# Antibody substitutions against an arginine-rich site on a PaaI family thioesterase

Arginine is a demanding partner at an interface. Its charged tip needs hydrogen-bond acceptors to replace the water it gives up, while its flat face and flexible stem need something to rest against. This site, on a PaaI family thioesterase from an unclassified Amycolatopsis, presents several arginines on strands and a connecting loop, beside a nonpolar patch.

Target sequence: MSTPPPGFVLLESSPFVALVGPIHVNDDGVLGVHVREEHRNTLGTVHGGFLMTLADISAGRTARHAIGEGAVVRTVSSTVDFLSPAAVGSWLEVETTVDRVGRRAVFTSCRVTSAGTTVARASFVLLRSQ

Starting antibody Fv: VH: QVQLVESGGGVVRPGRSLRLSCAASGFTFSDYGMNWVRQAPGKGLEWVAYIDESSDLIYYRDSVKGRFTISRDDSKNTLYLQMNSLRTEDTAVYYCARGTPLSDDGAFDVWALDVWGLGTTVTVSS VL: DIVMTQSPLSLSVTPGEPASISCRSSQSLLDPKGYNLLDWYLQKPGHSPQLLIYLASNRGSGVPDRFSGSGSGTEYTLKISRVEAEDVGVYYCMQDYTVPWTFGQGTKLEIK

Structure prediction before any mutation:
């Protein structure tokens, strides 16, 4: 496995994170991943479903941090725009911002980048309980 | 006719407890999130606490967190506020208010306080 | 916490004349779906508050059309086209954008 850039450490694995990973995180909560052959589509670039998966993981993590300790959320809606392809062997970064914390919903915006180029842009709505 | 009626207010010394009740009628109480809002004498409105329809989401303003407990009993159509360790700063008229969703699609988190009770007075004084 | 600032805090109006009350928020109340999450309430003397305007510009049930709301982002206005005696009371704006939900200080409307 390639060594992640400085400041990134392995994200604690859940079964699905372990399956699609390894995924890394930095002190700012930015996720990072090396694109492997297993992540490519039939056209030889990163699978759109993988980009969606990374954005969802980032959105859920960011939403839980915004609500606080013990928070439980689930994704109820997402919109993803695929803006640029990414190559196998590239390093992807995923950054999520909180647009609003409502009574029941958390609204987030996500960007997936490769070398500063926006590969995908997403919006997520997550419902909270507790 | 849609109605909210608070009770349980009174005069107490600092450090004591009171329990407020809000009786709901004329609507399906279990379908709505409920709020307590207070108003100190000569002052403005201040939101205090919220409980959702399933009691899964409960919020408090910071100044009452750990001292006040909001709860509901849907079988009695009643909202409660247990107020412990009362302070003089808690002196106010306490209103219960119904939070009504404003979005038809139900996916968006938009609401307003469309039904208010008559209020019950809590006085905390030495 | 989102701070809501009303101005003026008090006004006296001759019956039949217009009135205008402004409300400013310390951050934008425009949600990701394009709604402005600002409500207006009226508390008449000796009464509990009542909803006047929701989502910045929609009149609540039974609210006369002389009341109108406008604004977006951080700046909101409540207008009364012709003030009547029954409009006396304290007007509050409230944000329902995020917890804790907060009110403005109130604007007392009186008749000259």
């Amino acid at each position: 496995m390639s060594t992640p850039p400085p400041g990134f450490v392995l994200l604690e694995s859940s079964p699905f994170v372990a399956l699609v990973g390894p995924i890394h995180v930095n002190d700012d909560g930015v996720l990072g991943v090396h694109v492997r052959e297993e992540h490519r589509n039939t056209l030889g670039t990163v699978h759109g479903g993988f980009l969606m998966t990374l954005a969802d993981i980032s959105a859920g993590r960011t939403a839980r941090h915004a609500i606080g300790e013990g928070a439980v959320v689930r994704t109820v809606s997402s919109t993803v725009d695929f803006l640029s392809p990414a190559a196998v062997g590239s390093w992807l970064e995923v950054e999520t911002t909180v647009d609003r914390v409502g009574r029941r919903a958390v609204f987030t915006s996500c960007r997936v980048t490769s070398a500063g180029t926006t590969v995908a842009r997403a919006s997520f709505v997550l419902l909270r309980s507790q | 006719q849609v109605q909210l009626v608070e009770s349980g207010g009174g005069v107490v010394r600092p450090g004591r407890s009171l329990r407020l009740s809000c009786a709901a009628s004329g609507f399906t109480f279990s379908d709505y999130g409920m709020n307590w809002v207070r108003q100190a004498p000569g002052k403005g409105l201040e939101w205090v606490a919220y409980i959702d329809e399933s009691s899964d989401l409960i919020y408090y303003r910071d100044s009452v967190k750990g001292r006040f407990t909001i709860s509901r009993d849907d079988s009695k159509n009643t909202l409660y506020l247990q107020m412990n360790s009362l302070r003089t700063e808690d002196t106010a008229v306490y209103y219960c208010a119904r939070g009504t969703p404003l979005s038809d699609d139900g996916a968006f988190d938009v609401w307003a306080l469309d039904v208010w009770g008559l209020g019950t007075t809590v006085t905390v004084s030495s | 916490d989102i701070v809501m600032t009303q101005s003026p805090l008090s006004l006296s109006v001759t019956p039949g004349e217009p009135a205008s009350i402004s409300c400013r928020s310390s951050q934008s109340l425009l949600d990701p779906k394009g709604y402005n999450l600002l409500d207006w309430y009226l508390q008449k003397p000796g009464h509990s508050p009542q909803l006047l305007i929701y989502l910045a510009s929609n009149r609540g049930s039974g609210v006369p059309d002389r009341f109108s709301g406008s604004g977006s982002g951080t700046e909101y206005t409540l207008k009364i086209s012709r003030v009547e005696a029954e409009d006396v009371g304290v007007y509050y704006c409230m944000q329902d954008y995020t917890v804790p939900w907060t009110f403005g200080q109130g604007t007392k409307l009186e008749i000259k």

All structures here are models, and every effect on binding is predicted from them, not measured. Numbering is sequential along each chain and follows no antibody scheme. Each mutant is built on the best design so far, and its substitutions carry forward only if predicted binding improves.

## Aspartate at VH 50, tyrosine at VL 31

Once aspartate is put in place of VH Tyr50 and tyrosine in place of VL Asp31, the binder is predicted to grip more loosely than the starting design. VH Tyr50 hydrogen-bonds to and rests against target Arg103, and VL Asp31 forms a salt bridge with target Arg100. The mutant cannot be placed reliably, and either loss could be responsible.

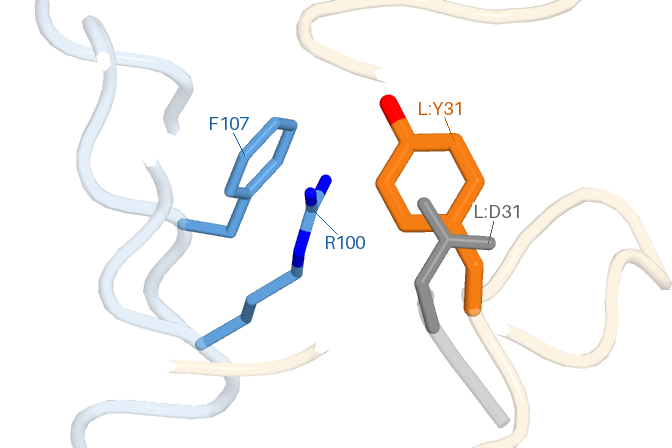
Tyrosine in place of VL Asp31 near target Arg100 and Phe107, with the old side chain gray, the new one orange and target residues blue. Only one of the repeated predictions is pictured each time, with dashes for its possible hydrogen bonds; the text goes by what most predictions agree on, which may be fewer bonds.

## Tyrosine at VH 53

The binder receives tyrosine in place of VH Glu53, and the predicted outcome is a steep decline in binding. The glutamate only grazes target Arg104, and the tyrosine's position is uncertain. So slight a contact does not explain so large an effect.

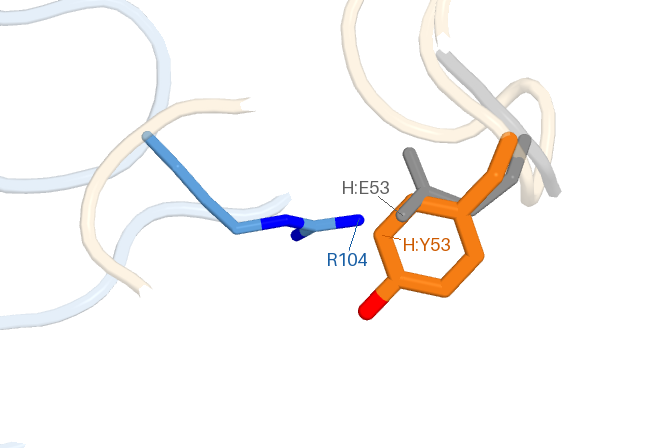
Tyrosine in place of VH Glu53, overlaid on the earlier design's pose beside target Arg104.

## Asparagine at VL 96, histidine at VL 97

The mutant with asparagine in place of VL Asp96 and histidine in place of VL Tyr97 has a looser predicted grip than before. Both original residues hydrogen-bond to target Arg100 through their backbones. The tyrosine also lies against that arginine and bonds to the backbone of target Asp99. No dependable model shows which contacts survive.

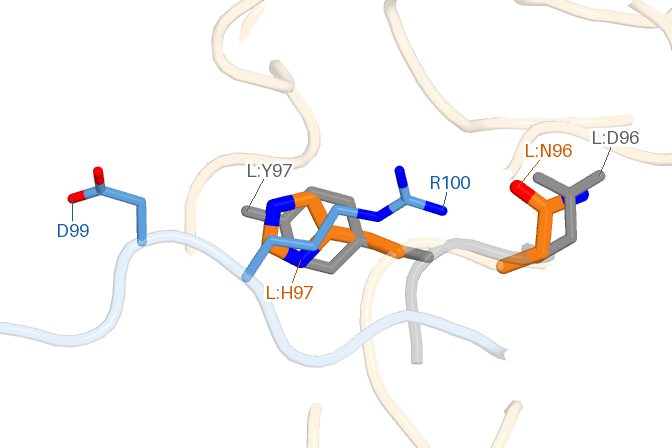
Asparagine in place of VL Asp96 and histidine in place of VL Tyr97, with target Asp99 and Arg100.

## Arginine at VH 50, threonine at VL 37

Arginine in place of VH Tyr50, together with threonine in place of VL Leu37, is likely very detrimental to binding. The tyrosine supports target Arg103 and the leucine supports target Arg100. The mutant has no trustworthy bound structure, but a positive charge beside target Arg103 and less cover for target Arg100 are both plausible costs.

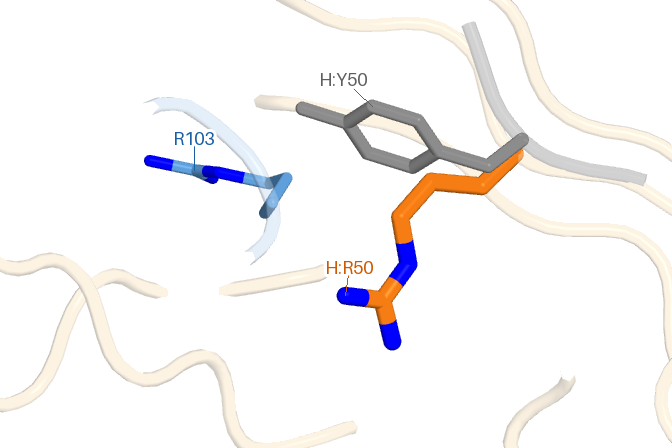
Arginine in place of VH Tyr50, overlaid on the earlier design's pose beside target Arg103.

## Alanine at VL 96

Per the model, binding moves downward with alanine in place of VL Asp96. The mutant's placement is unresolved. The aspartate reaches target Arg100 through a backbone hydrogen bond that alanine could also make, so the side chain may matter indirectly, perhaps by shaping CDR-L3.

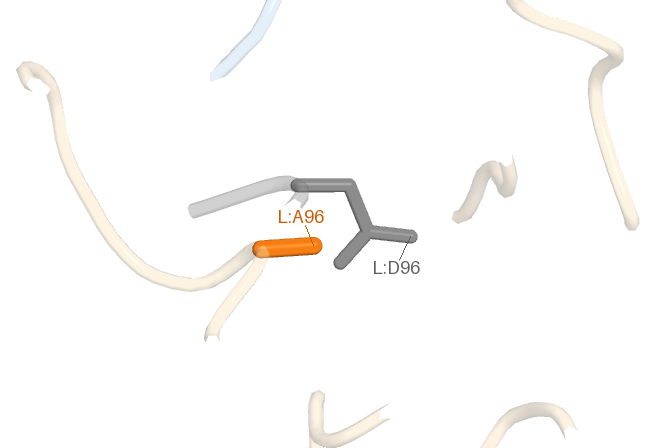
Alanine in place of VL Asp96, with no target residue near enough to draw.

## Glutamate at VH 99, threonine at VL 96, aspartate at VL 99

With glutamate in place of VH Gly99, threonine in place of VL Asp96 and aspartate in place of VL Val99, this binder is predicted to grip far better. It becomes the best design so far.

The glycine has no lasting target contact, whereas VH Glu99 lies against target Arg103 and forms salt bridges with target Arg103 and Arg104. VL Thr96 keeps the backbone bond to target Arg100, and VL Asp99 gives up valine's faint touch on target Val101. Elsewhere, VH Tyr50 gains a hydrogen bond to target Arg104, and VH Phe108 meets target Val76. One carboxylate pairing with neighboring arginines is the likeliest source of the gain, although no mutant isolates it.

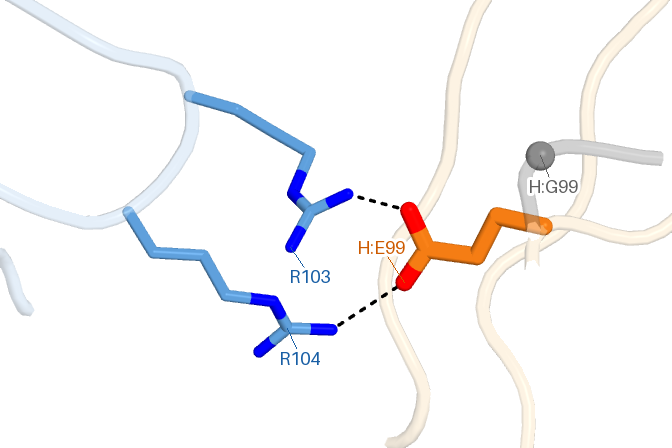
Glutamate in place of VH Gly99, with target Arg103 and Arg104.

## Serine at VH 99, tyrosine at VH 109, histidine at VL 33

Once serine stands in place of VH Glu99, tyrosine in place of VH Asp109 and histidine in place of VL Lys33, the expected grip is far looser than that of the best design so far. VH Asp109 hydrogen-bonds to the target backbone at Arg103, Arg104 and Ala105 and pairs with the charge of target Arg103, while VL Lys33 touches target Phe107. No convincing complex emerges. Removing this aspartate along with the VH Glu99 salt bridges probably leaves the basic loop short of partners.

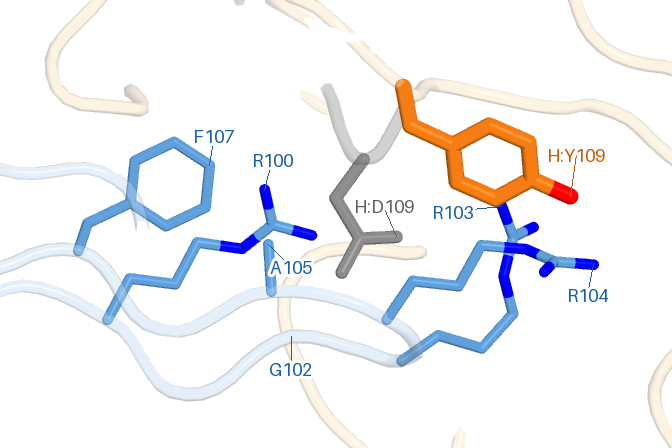
Tyrosine in place of VH Asp109, overlaid on the earlier pose with target Arg100, Gly102 to Ala105 and Phe107.

## Phenylalanine at VL 32

Phenylalanine in place of VL Pro32 is likely to harm binding severely. The proline nestles against target Arg100 and Phe107. The mutant's geometry is uncertain, but the larger ring may not fit, or CDR-L1 may depend on proline's restricted backbone.

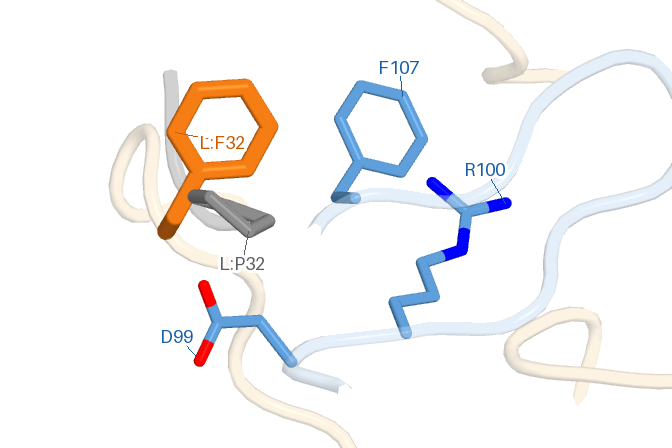
Phenylalanine in place of VL Pro32, with target Asp99, Arg100 and Phe107.

## Proline at VH 106

Modelled binding moves upward with proline in place of VH Gly106, and the substitution carries forward. Glycine makes no consistent contact, whereas proline rests on target Leu127. VH Asp109 also settles against target Ala105, while VH Phe108 leaves target Val76 and Val125. Added nonpolar contact could help, as could trading flexible glycine for a residue that restrains CDR-H3.

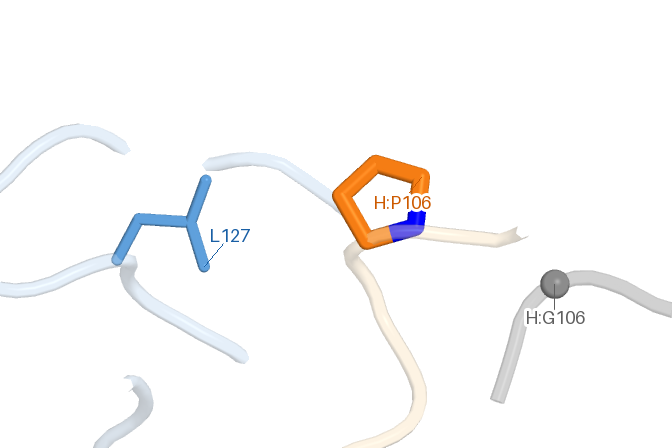
Proline in place of VH Gly106 beside target Leu127, with the old binder overlaid on the new pose.

## Leucine at VH 106

With leucine in place of VH Pro106, this binder is predicted to grip about the same, so proline stays. Both side chains lean on target Leu127, which suggests that proline's ring is not essential here.

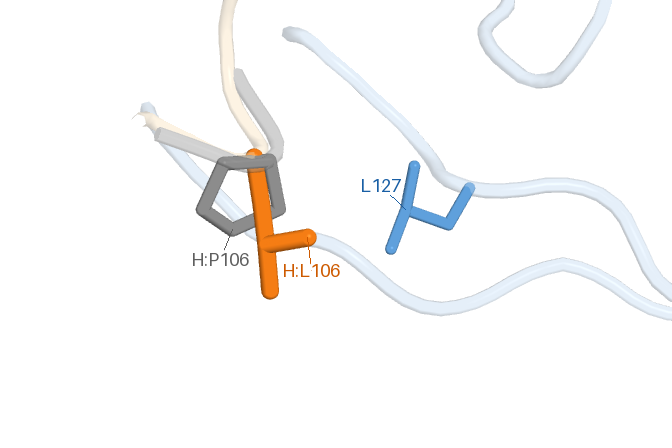
Leucine in place of VH Pro106, beside target Leu127.

## Tryptophan at VH 109, leucine at VL 98

Once tryptophan is put in place of VH Asp109 and leucine in place of VL Thr98, the binder is expected to grip more loosely. The tryptophan touches target Leu127 but abandons the aspartate's hydrogen bonds and salt bridge. The leucine merely brushes target Val101, losing threonine's hydrogen bond to that backbone. Neighbors rearrange, with VH Asn35 bonding to target Arg103 and VH Pro106 leaving target Leu127. Nonpolar bulk appears to be a poor exchange for these polar contacts.

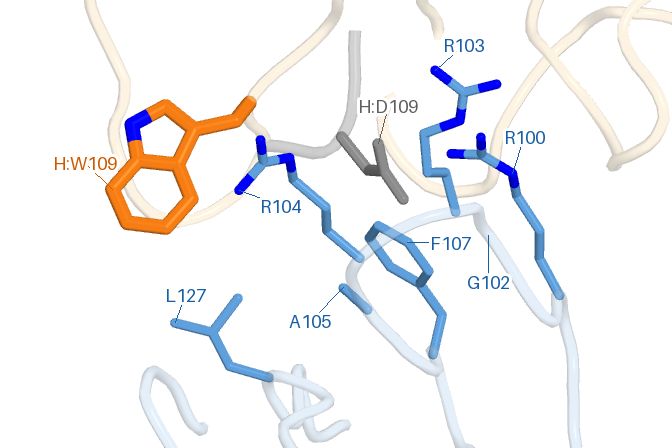
Tryptophan in place of VH Asp109, with target Arg100, Gly102 to Ala105, Phe107 and Leu127.

## Tyrosine at VH 52, serine at VH 106

The binder receives tyrosine in place of VH Asp52 and serine in place of VH Pro106. The predicted outcome is essentially no change, and neither is kept. The aspartate only skims target Arg104 in the best design so far, whereas tyrosine lies against it. Serine loses most of proline's contact with target Leu127. A gain and a loss may cancel, or both may be minor.

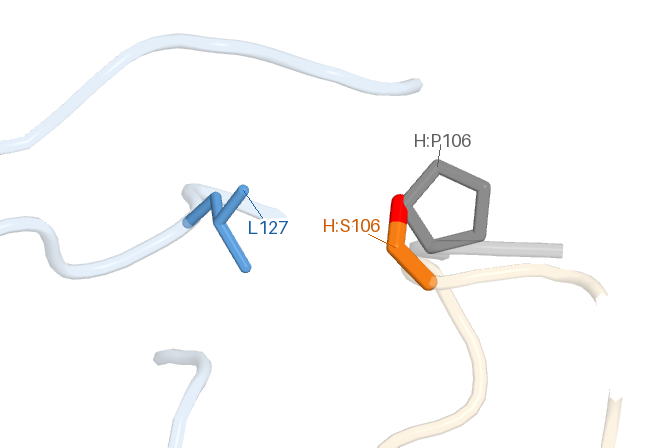
Serine in place of VH Pro106, beside target Leu127.

## Tyrosine at VH 53, glutamine at VH 109

The mutant with tyrosine in place of VH Glu53 and glutamine in place of VH Asp109 has about the same computed grip as before and is set aside. The glutamate now forms a salt bridge with target Arg104, which tyrosine hardly reaches. Glutamine keeps the backbone bond to target Arg100 and contact with target Ala105 and Phe107, but loses the aspartate's other polar links.

New contacts, from VH Asn35 to target Arg103 and from VH Trp111 to target Arg104, may compensate, though they do not fully explain the tolerance. The same tyrosine is very costly in the starting design, so its effect seems to depend on the surrounding sequence.

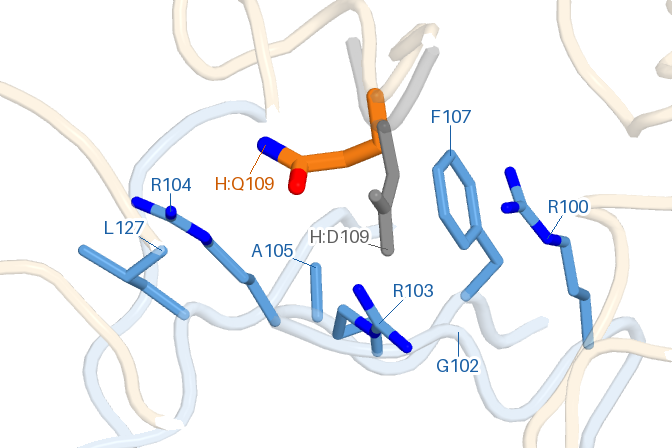
Glutamine in place of VH Asp109, with target Arg100, Gly102 to Ala105, Phe107 and Leu127.

## Threonine at VH 99, leucine at VH 109, glutamate at VL 97

Threonine in place of VH Glu99, leucine in place of VH Asp109 and glutamate in place of VL Tyr97 are together likely to be highly detrimental to binding. They remove acidic partners of target Arg103 and Arg104, along with the ring that flanks target Arg100. The complex cannot be modelled with confidence, but the added VL acid apparently fails to make up for these losses.

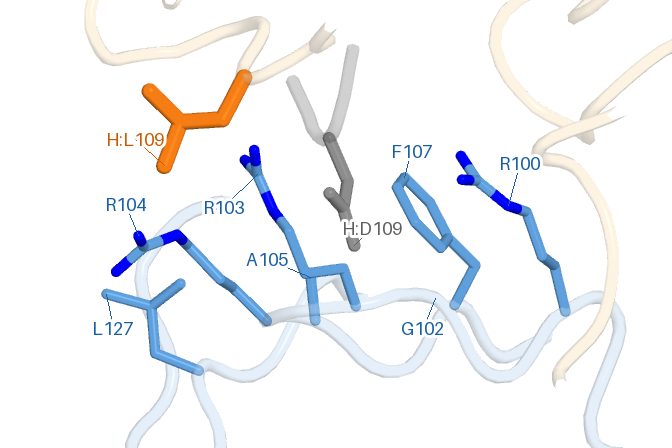
Leucine in place of VH Asp109, overlaid on the earlier pose with target Arg100, Gly102 to Ala105 and Phe107.

## Tyrosine at VH 111, phenylalanine at VL 97

Per the model, binding moves upward with tyrosine in place of VH Trp111 and phenylalanine in place of VL Tyr97, and both are kept. The tryptophan rests on target Arg103, whereas VH Tyr111 rests on target Arg104. VL Phe97 retains the contacts with target Arg100 but, lacking a hydroxyl, loses the bond to target Asp99.

VH Asp109 switches its salt bridge from target Arg103 to target Arg100, while VL Asp99 pairs with target Arg103 and VH Asn35 hydrogen-bonds to it. VH Pro106 loses touch with target Leu127. The gain may reflect a better distribution of partners among the arginines, and neither substitution can be credited alone.

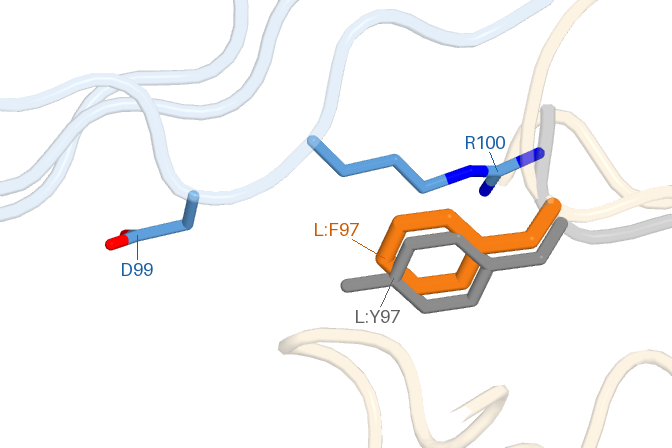
Phenylalanine in place of VL Tyr97, with target Asp99 and Arg100.

## What this target wants from a binder

The best design overall carries VH Glu99, Pro106 and Tyr111 with VL Thr96, Phe97 and Asp99. Its interface is confidently modelled, and its predicted binding is far better than that of the start.

Final sequence: VH: QVQLVESGGGVVRPGRSLRLSCAASGFTFSDYGMNWVRQAPGKGLEWVAYIDESSDLIYYRDSVKGRFTISRDDSKNTLYLQMNSLRTEDTAVYYCARETPLSDDPAFDVYALDVWGLGTTVTVSS VL: DIVMTQSPLSLSVTPGEPASISCRSSQSLLDPKGYNLLDWYLQKPGHSPQLLIYLASNRGSGVPDRFSGSGSGTEYTLKISRVEAEDVGVYYCMQTFTDPWTFGQGTKLEIK

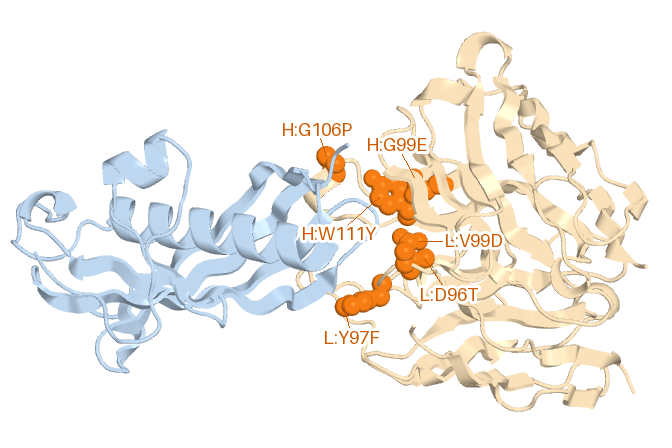
The whole final complex, with the target pale blue, the binder pale orange and side chains that differ from the start as orange spheres.

The predictions favor acids at the arginine tips: VH Glu99 for target Arg103 and Arg104, supported by VL Asp99 and VH Glu53, and VL Asp31 with VH Asp109 for target Arg100. VH Asp109 also bonds to the target backbone, although glutamine is tolerated there in one combination.

They also favor rings and nonpolar side chains alongside those arginines, as supplied by VH Tyr50, Tyr59 and Tyr111 and VL Pro32, Leu37, Phe97 and Trp101. At VH 106, proline is preferred to glycine, and leucine does about as well.

They argue against phenylalanine at VL 32 and alanine at VL 96. Less certainly, because these substitutions come in groups, they disfavor a charge at VH 50, bulky hydrophobic residues at VH 109, and losing the acids at VH 99 and VH 109 together.